Side-chain changes in a minibinder against a Marinomonas ferredoxin-type protein

The starting design is a 68-residue minibinder that lays four strands against its target, a 2Fe-2S ferredoxin-type domain-containing protein from Marinomonas. Every structure and outcome described here comes from a model's prediction, and none from an experiment.

Target sequence: MSETCSVSLDGQIYPVSLGDNLLSALLRQGALVPHSCLAGACGSCKLYQPQGEALLACQQSVQHSLTLLSKPAERFTIALDRYEVTPLSDQWCKVAAHCSLSLPLGAVFRWQLDEQIGRSVSCSTTGDLLTFYFPTRFVEQLAEVRIEQGAQRAQLDISASHLLLYSAHNQVLAQDFQALMRQAGFEQSIVTCVIDMSSKPTALSFQRFDKALVLNDQPAALDELEQWLSDSRCRVAEFTFMTHSN

Starting binder sequence: MHKRYLSADGSVDINLVTRKDNPDRAVVFVDVDTANGFYDRVRDMPLADAEAYAKDVKANPDKYVRPR

The two are predicted to dock like this:
């Protein structure tokens, strides 16, 4: 039996045999890969990794599973359409928008607005309607927001221990997300704690968590978070932050 | 200003964005996911420090990652 792996091109999965020429394998599967020569001289078979690196498909042997884009990641973005906004706090709101991206509860994705970067957490997808948390201060610019495809990271795992950390002024946001997690069956696998740097997080003393999601609106406060947890000997394997650059 | 520091294999992705209200400072989004571990951080720091931090993480990701 030949060994196979998966090549993703623009989100479409193609099974290919290890050692195959990447361009030939994709073309046999019917993928739309531009090409004009098979020697790599013209550059027309250029494909991109999500992190921006380019490769020539005609010059690559498939040695492992790959995730590829037909355009550079900065050009492969998703716009929002026909959106409604529900306020949650002074700093965060809930947005329901039509877009082609479908995300499960708790998925983290990156968005761009002019020169700014942010991360948001999905609440749900119903059909083409994506609901997510978004900074209130940028709501009037939602038409200009672009979601970066390929940068999504699933956060919730029923078999993992989860820590939900939030700034005190974001209690309403944290309660909303916690309710969604309970409805999805994570009630016994989540601990929720407010970030208060003026006191030790004694409720978390000596605990270990597989994942922490940090709900914060100001990046300046995040530098001290790991030290704050370690002061009570709380360990977290993976942090993920919902915040924005300005 | 937005500057991206990206490793050849895609395992290190760092986005540095200068603050609009104080361009001498930047917010740095660090995403490292390698075979040796994981490192996700968001930091607000002086711009020169942010650039040095981003370059160091890109050049030495194993200094920062932790086993899963």
């Amino acid at each position: 039996m030949s060994e196979t792996c998966s090549v993703s091109l623009d989100g479409q999965i193609y099974p290919v045999s290890l050692g195959d020429n990447l361009l030939s394998a994709l073309l046999r599967q019917g993928a739309l890969v531009p090409h004009s020569c098979l020697a790599g001289a013209c550059g027309s078979c250029k494909l991109y990794q999500p992190q921006g690196e380019a490769l020539l498909a005609c010059q690559q042997s498939v040695q492992h599973s790959l995730t590829l884009l037909s355009k550079p990641a900065e050009r492969f973005t998703i716009a929002l359409d026909r959106y409604e906004v529900t306020p949650l706090s002074d700093q965060w709101c809930k947005v329901a928008a039509h877009c082609s991206l479908s995300l499960p509860l708790g998925a983290v994705f990156r968005w761009q607005l002019d020169e700014q970067i942010g991360r948001s957490v999905s609440c749900s997808t119903t059909g083409d309607l994506l609901t997510f948390y978004f900074p209130t201060r940028f709501v009037e610019q939602l038409a200009e927001v672009r979601i970066e495809q390929g940068a999504q990271r699933a956060q919730l795992d029923i078999s993992a221990s989860h820590l939900l950390l939030y700034s005190a002024h974001n209690q309403v946001l944290a309660q909303d997300f916690q309710a969604l997690m309970r409805q999805a069956g994570f009630e016994q696998s989540i601990v929720t704690c407010v970030i208060d740097m003026s006191s030790k997080p004694t409720a978390l003393s000596f605990q270990r968590f597989d994942k922490a999601l940090v709900l914060n609106d100001q990046p300046a406060a995040l530098d001290e978070l790991e030290q704050w947890l370690s002061d009570s000997r709380c360990r977290v394997a993976e942090f993920t932050f919902m915040t924005h650059s300005n | 200003m937005h500057k991206r520091y990206l490793s050849a294999d895609g395992s290190v992705d760092i986005n540095l964005v200068t603050r609009k209200d104080n361009p001498d400072r930047a917010v740095v989004f660090v995403d490292v996911d390698t075979a040796n571990g994981f490192y996700d951080r968001v930091r607000d720091m002086p711009l020169a420090d942010a650039e040095a931090y981003a370059k160091d993480v890109k050049a030495n990701p194993d200094k920062y990652v932790r086993p899963r």

The binder's V17, V27, F29 and V42 cover a patch formed by the target's I117, P219, F241 and T243 to S245. Beside it, the binder's D13, D31 and D40 form salt bridges with a group of target arginines, R110, R119 and R153. Further along, the binder's R41, R43, R66 and R68 pair with the target's acidic D223, E226 and E238. Each step makes substitutions in the binder and is compared with the baseline, the best design up to that point.

The first step combines H2R and D31W, and it comes out ahead in the prediction. On the binder's first strand, H2 rests against the target's I117. Arginine keeps that contact and reaches further, forming a hydrogen bond with the target's Q112 and a salt bridge with its E148, which the binder's R4 gives up. On the third strand, D31 loses its salt bridges to the target's R110, R119 and R153, and tryptophan instead lies against the latter two. A broad aromatic ring can suit arginine side chains, though either substitution could account for the gain. Both enter the baseline.

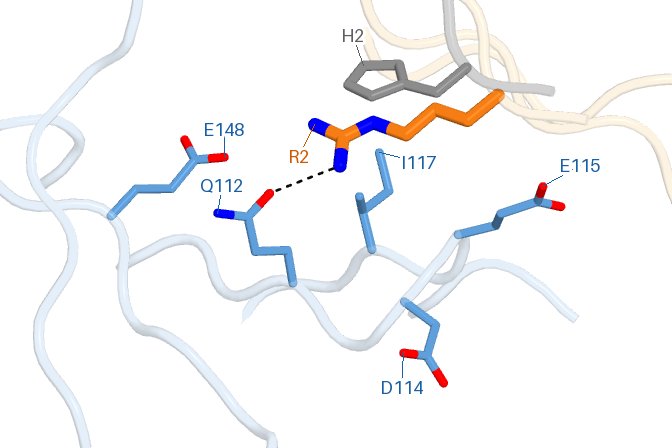
H2R near the target's Q112, I117 and E148, with the old side chain in gray, the new one in orange and target residues in blue. These views use one predicted model apiece and draw its polar contacts as dashes; some don't hold up in repeat predictions, and the text doesn't count them.

D40N, on the binder's fourth strand, brings a large predicted loss. The aspartate forms a salt bridge with the target's R119 and a hydrogen bond to the backbone of its F241. With asparagine, the model cannot place the binder reliably. The two side chains are nearly the same size, so the missing negative charge is the likely cause. D40 stays.

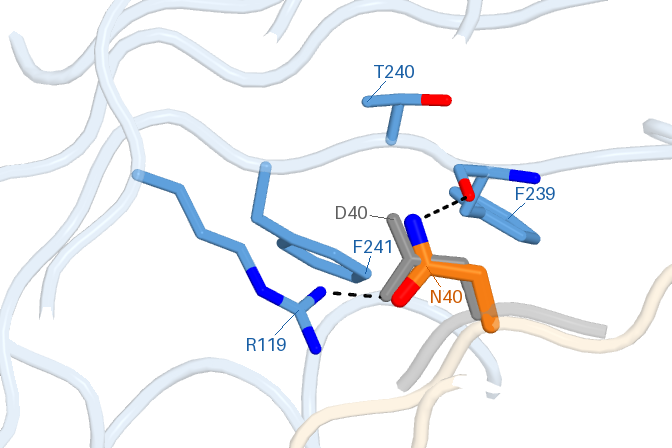
D40N beside the target's R119, F239, T240 and F241.

With L6E, R43K and K58Y together, predicted affinity increases. Position 6 on the binder's first strand and position 58 on its helix have no consistent contact before or after, and position 43 on the fourth strand only grazes the target's D223 with either side chain. Elsewhere, the binder's F29 gains contact with the target's R119, D40 with the target's F239, and R66 with the target's E226, while a few other contacts lapse. Nothing at the substituted positions explains the gain. All three are carried forward.

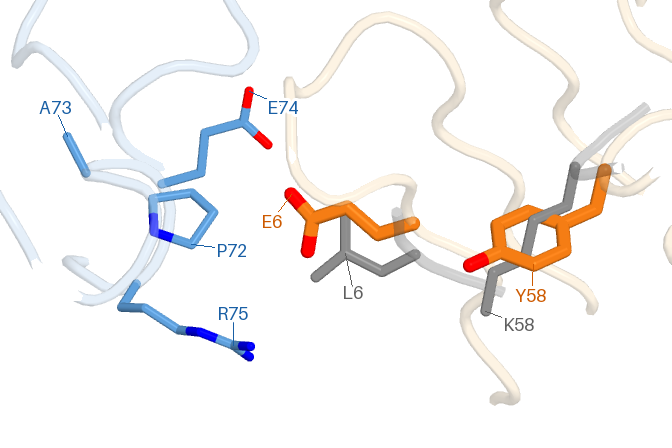
L6E and K58Y, shown with the target's P72, A73, E74 and R75.

The combination of D9R, F29L and R41E is predicted to destabilize the complex severely, leaving no dependable binding position. The binder's D9 is a loop residue without a regular partner, but its third-strand F29 touches the target's I117, R119 and T243 to S245, a spread that leucine may be too small to cover. Its fourth-strand R41 forms a salt bridge with the target's E226, so glutamate there would face a like charge. Either could be damaging, and the baseline is kept.

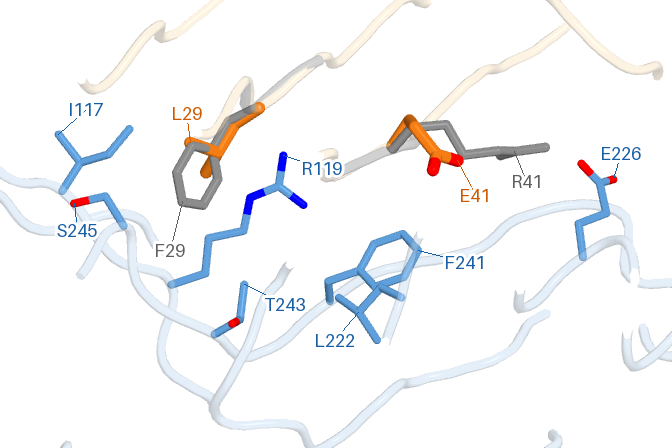
F29L and R41E overlaid on the earlier pose, among the target's I117, R119, L222, E226 and T243.

D21L paired with F29Q falls far behind in the prediction. The binder's loop residue 21 loses only a faint contact with the target's N246. At position 29, glutamine forms hydrogen bonds with the target's R119 and the backbone of its I117, but no longer covers T243 to S245. The binder shifts, and its M1 and R2 lose their bonds to the target's E115 and E148, respectively. New hydrogen bonds may be a poor exchange for the ring's broad contact, although D21L could share the blame. Neither is adopted.

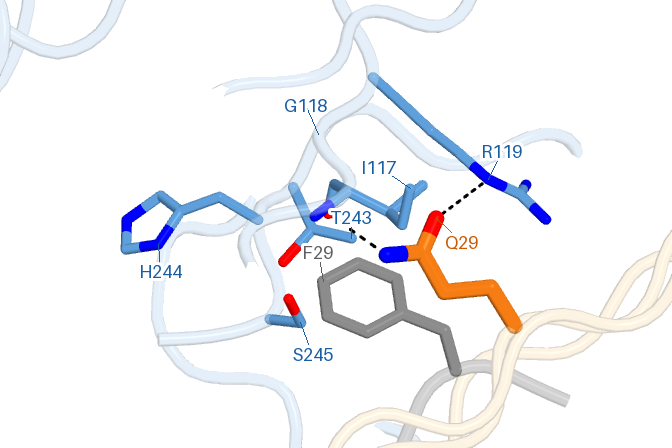
F29Q with the target's I117, R119, T243, H244 and S245.

R19E alone is expected to reduce affinity sharply. In the baseline, this binder loop arginine just brushes the target's Q218, S245 and N246, and glutamate holds no contact at all. The binder moves, with its V17 and V27 leaving the target's S245 and its F29 leaving the target's R119. The arginine's own contacts seem too light to explain so large a loss, so its charge may matter, or it may help shape the loop. R19 is retained.

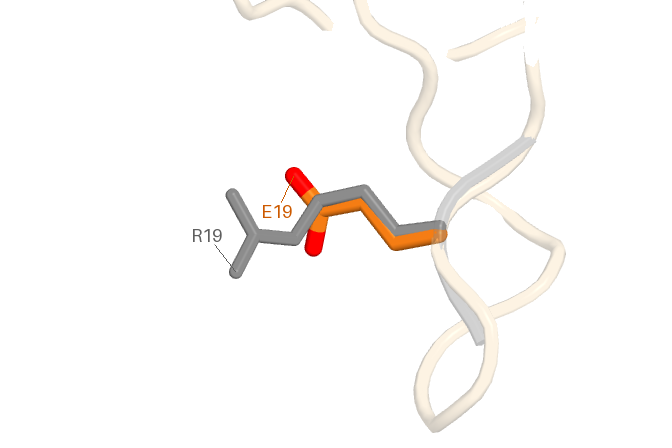
R19E, with the old binder overlaid on the new pose and no target residue near enough to draw.

For V17I, on the binder's second strand, predicted affinity decreases. Isoleucine meets the same target residues as valine, I117 and S245, but the binder settles differently, gaining contacts with the target's R75 and R153 and losing one with its E238. One reading is that the extra methyl group crowds a spot that valine already fills. The baseline keeps valine.

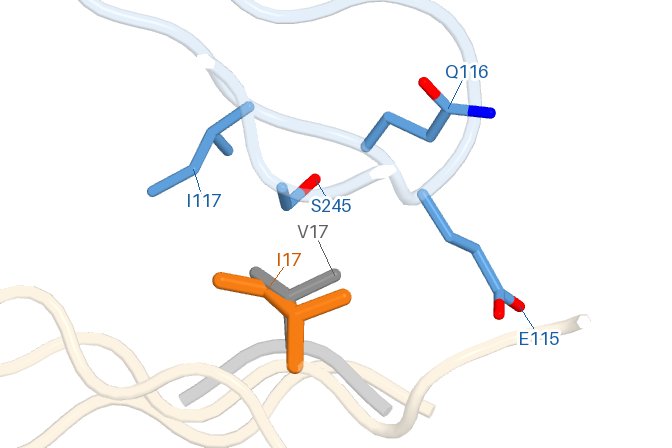
V17I next to the target's E115, Q116, I117 and S245.

K20L leaves the prediction essentially unchanged. The binder's loop lysine rests against the target's Q116, and leucine keeps that contact while also reaching the target's N246. This suggests that the lysine's charge contributes little here. With no clear gain, K20 remains.

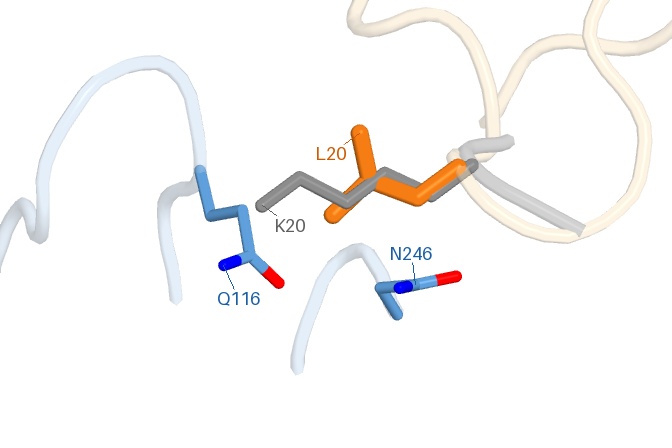
K20L alongside the target's Q116 and N246.

Making R19K and V30D together produces a steep predicted loss. Lysine preserves the binder loop's positive charge, but of the arginine's light contacts it keeps only the target's N246. On the third strand, position 30 is in marginal contact with the target's R119 both before and after, so the aspartate gains no salt bridge. The binder shifts, its D40 leaves the target's F239, and its R41 loses the bridge to the target's E226. Aspartate is generally a poor strand former, and lysine may not reproduce what arginine does, but the two effects cannot be separated. Both are dropped.

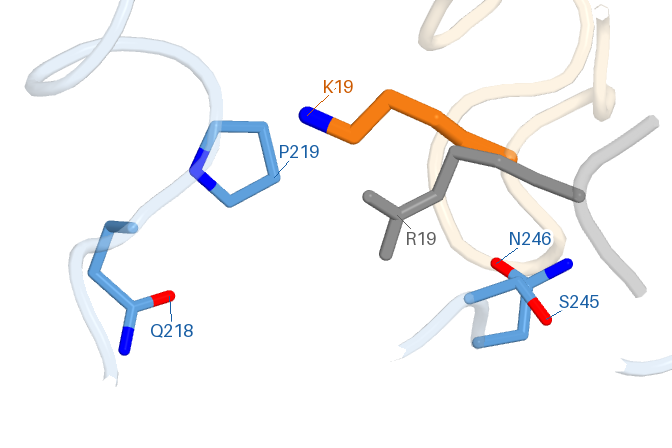
R19K near the target's Q218, P219, S245 and N246.

F38R, on the binder's fourth strand, is predicted to stabilize the complex. Phenylalanine lies against the target's E238. Arginine keeps that contact and adds a hydrogen bond to the backbone of the target's A154, despite coming close to the like charge of its K211. The binder also repositions, so that its E6 forms salt bridges with the target's R75 and R110 and its W31 meets the target's R119 again. A long, positive hydrogen-bond donor plausibly suits this polar spot better than a ring, and the contacts gained elsewhere may help. R38 joins the baseline.

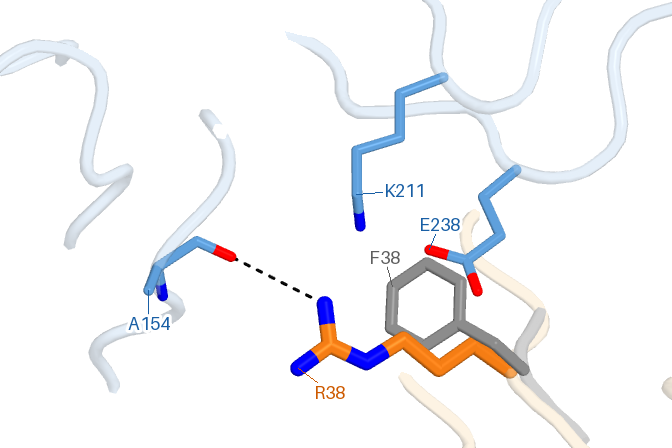
F38R with the target's A154, K211 and E238, the old binder overlaid on the new pose.

D13E with F29M comes out well behind in the prediction. On the binder's second strand, the longer glutamate keeps the salt bridge to the target's R110 and adds one to its R75, while the binder's E6 loses its own bridge to R110. Methionine at position 29 still touches the target's I117, H244 and S245 but misses R119. The two acids may be competing for one arginine, or a flexible chain may be a poor stand-in for the aromatic ring. The baseline stands.

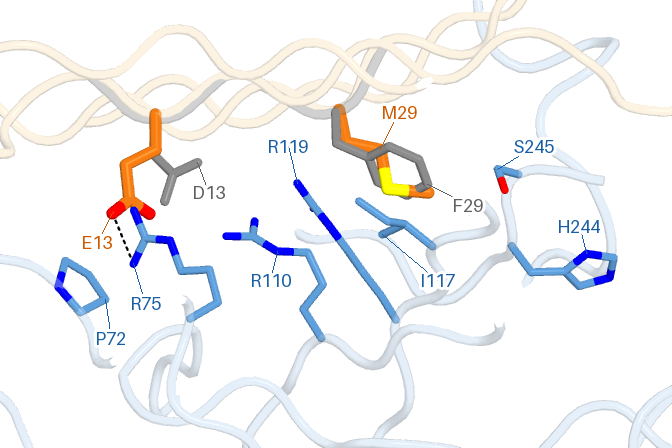
F29M and D13E, shown with the target's R75, R110, I117, R119, H244 and S245.

A8S and Y58L together make no appreciable predicted difference. The binder's loop residue A8 only skims the target's Q51, and serine has no lasting partner. On the helix, Y58 now lies against the target's E53 and forms a hydrogen bond with it, and leucine does neither. The binder's E6 also loses its bridge to the target's R110. These contacts appear to be dispensable, but the pair offers no advantage and is not kept.

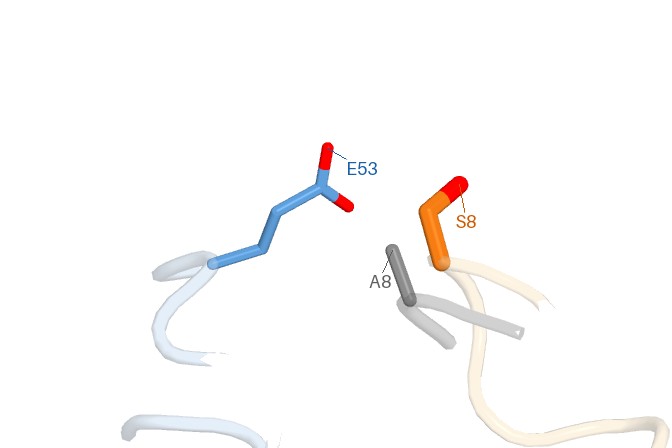
A8S with the target's E53, the old binder overlaid on the new pose.

Predicted affinity drops steeply with D13N and K43Y, and the model finds no convincing arrangement of the complex. Asparagine removes the charge with which the binder's D13 pairs with the target's R110. Tyrosine replaces a lysine that scarcely reaches the target's D223. The lost salt bridge is the more obvious suspect, though a bulky ring at position 43 could also interfere. Both are set aside.

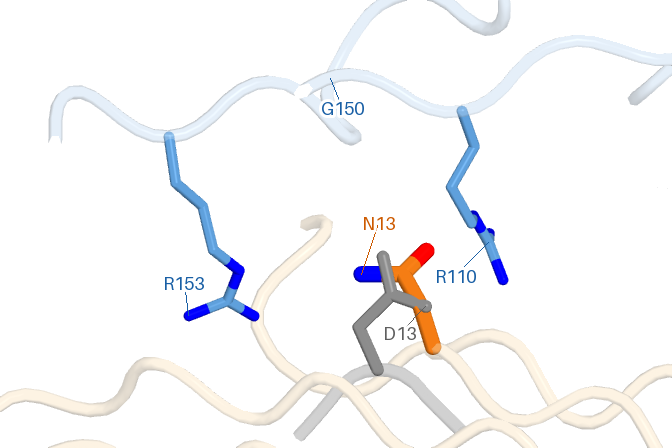
D13N beside the target's R110, G150 and R153.

A35P is neutral in the prediction. This binder loop position has no regular contact with the target as either alanine or proline, and the loop apparently tolerates the more rigid residue. Alanine is kept.

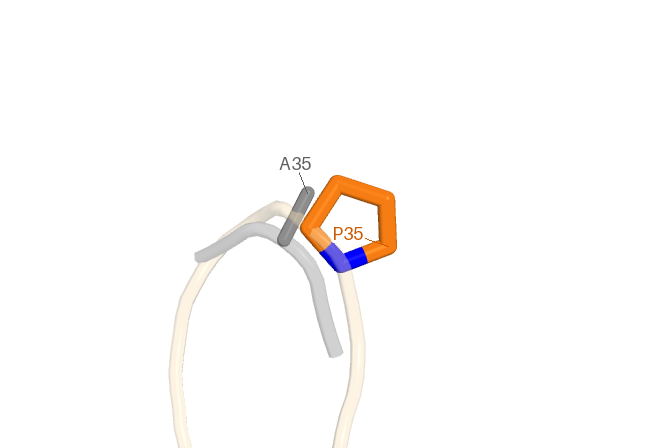
A35P, with no target residue close enough to be drawn.

V27I and D40F together are expected to reduce affinity greatly, and no trustworthy binding position emerges. On the binder's third strand, V27 sits against the target's P219 and S245, where isoleucine would need more room. Phenylalanine at position 40 cannot make the salt bridge to the target's R119. Given the result for D40N, losing that charge may be enough, which leaves the effect of V27I unknown. The baseline does not change.

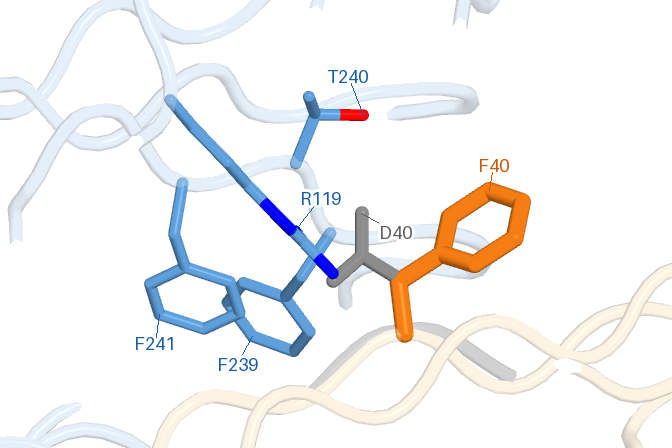
D40F overlaid on the earlier pose, near the target's R119, F239, T240 and F241.

F29N combined with D40W gives a heavy predicted loss, again without a reliable placement of the binder. A small polar side chain replaces the ring that spans the target's I117, R119, H244 and S245, while a bulky neutral one replaces the acid beside its R119 and F239. Both substitutions probably disturb the surroundings of the same target arginine, and neither is taken up.

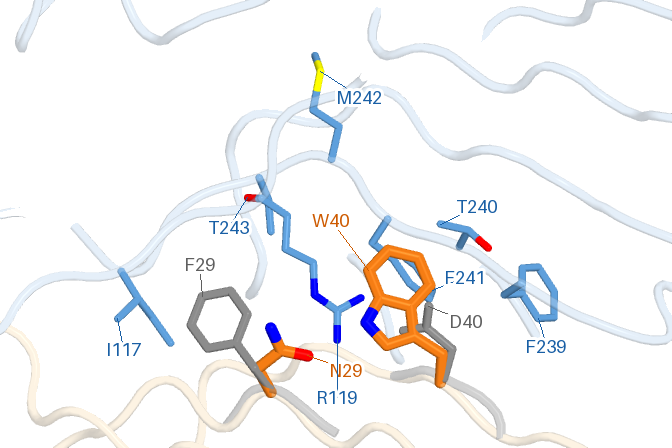
D40W and F29N overlaid on the earlier pose, with the target's I117, R119, F239, F241 and T243.

The set E6Y, V30D and Y58H ends up far behind in the prediction, with the binder's position left uncertain. Tyrosine cannot make the binder's E6 salt bridges to the target's R75 and R110, and histidine alters the helix's contact with the target's E53. In this baseline the binder's V30 forms a backbone hydrogen bond with the target's R119, which aspartate might upset by distorting the strand. V30D has appeared in another large loss, but never alone, so the cause is unresolved. All three are discarded.

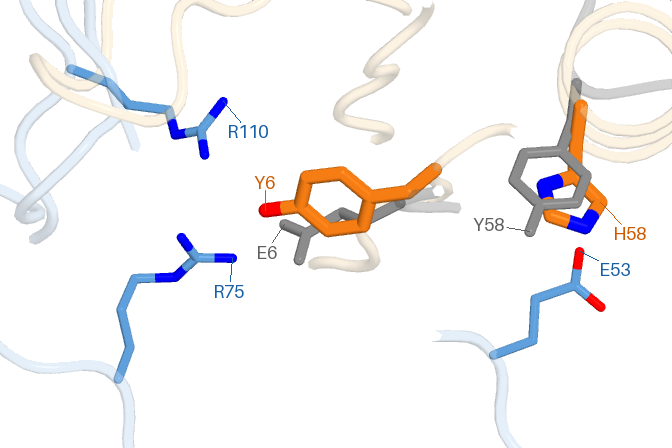
E6Y and Y58H overlaid on the earlier pose, with the target's E53, R75 and R110.

The best design overall carries H2R, L6E, D31W, F38R, R43K and K58Y. It comes out far ahead of the start in the prediction, and its interface is modelled with confidence.

Final binder sequence: MRKRYESADGSVDINLVTRKDNPDRAVVFVWVDTANGRYDRVKDMPLADAEAYAKDVYANPDKYVRPR

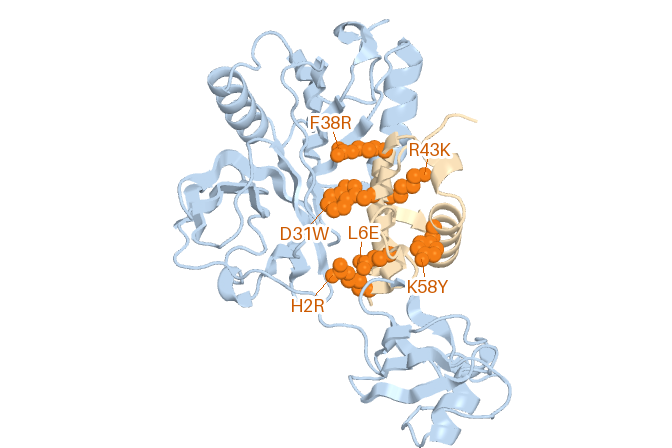
The whole final complex, with the target in pale blue, the binder in pale orange and the side chains that differ from the start as orange spheres.

The predictions favor a binder that covers the target's I117, P219 and F241 to S245 region with a closely fitted nonpolar surface: valines at binder positions 17, 27 and 42, and phenylalanine at 29. Every variant that replaces F29 fares much worse, though always alongside other substitutions. Around this center, they favor acids facing the target's arginines, most clearly the binder's D40 against R119, with more tentative support for its D13 against R110 and its E6 against R75 and R110.

At the edges, the predictions favor arginine at binder position 38, by the target's A154 and E238, and are consistent with keeping the binder's R41 opposite the target's E226. The binder's R2 near the target's E148 and its W31 against the target's R119 and R153 are supported as a pair. Binder positions 8, 20, 35 and 58 tolerate the neutral swaps seen here. The changes to avoid are removing the charge at binder position 40, reversing it at 19, enlarging V17 and, less certainly, replacing the ring at 29 or putting aspartate at 30.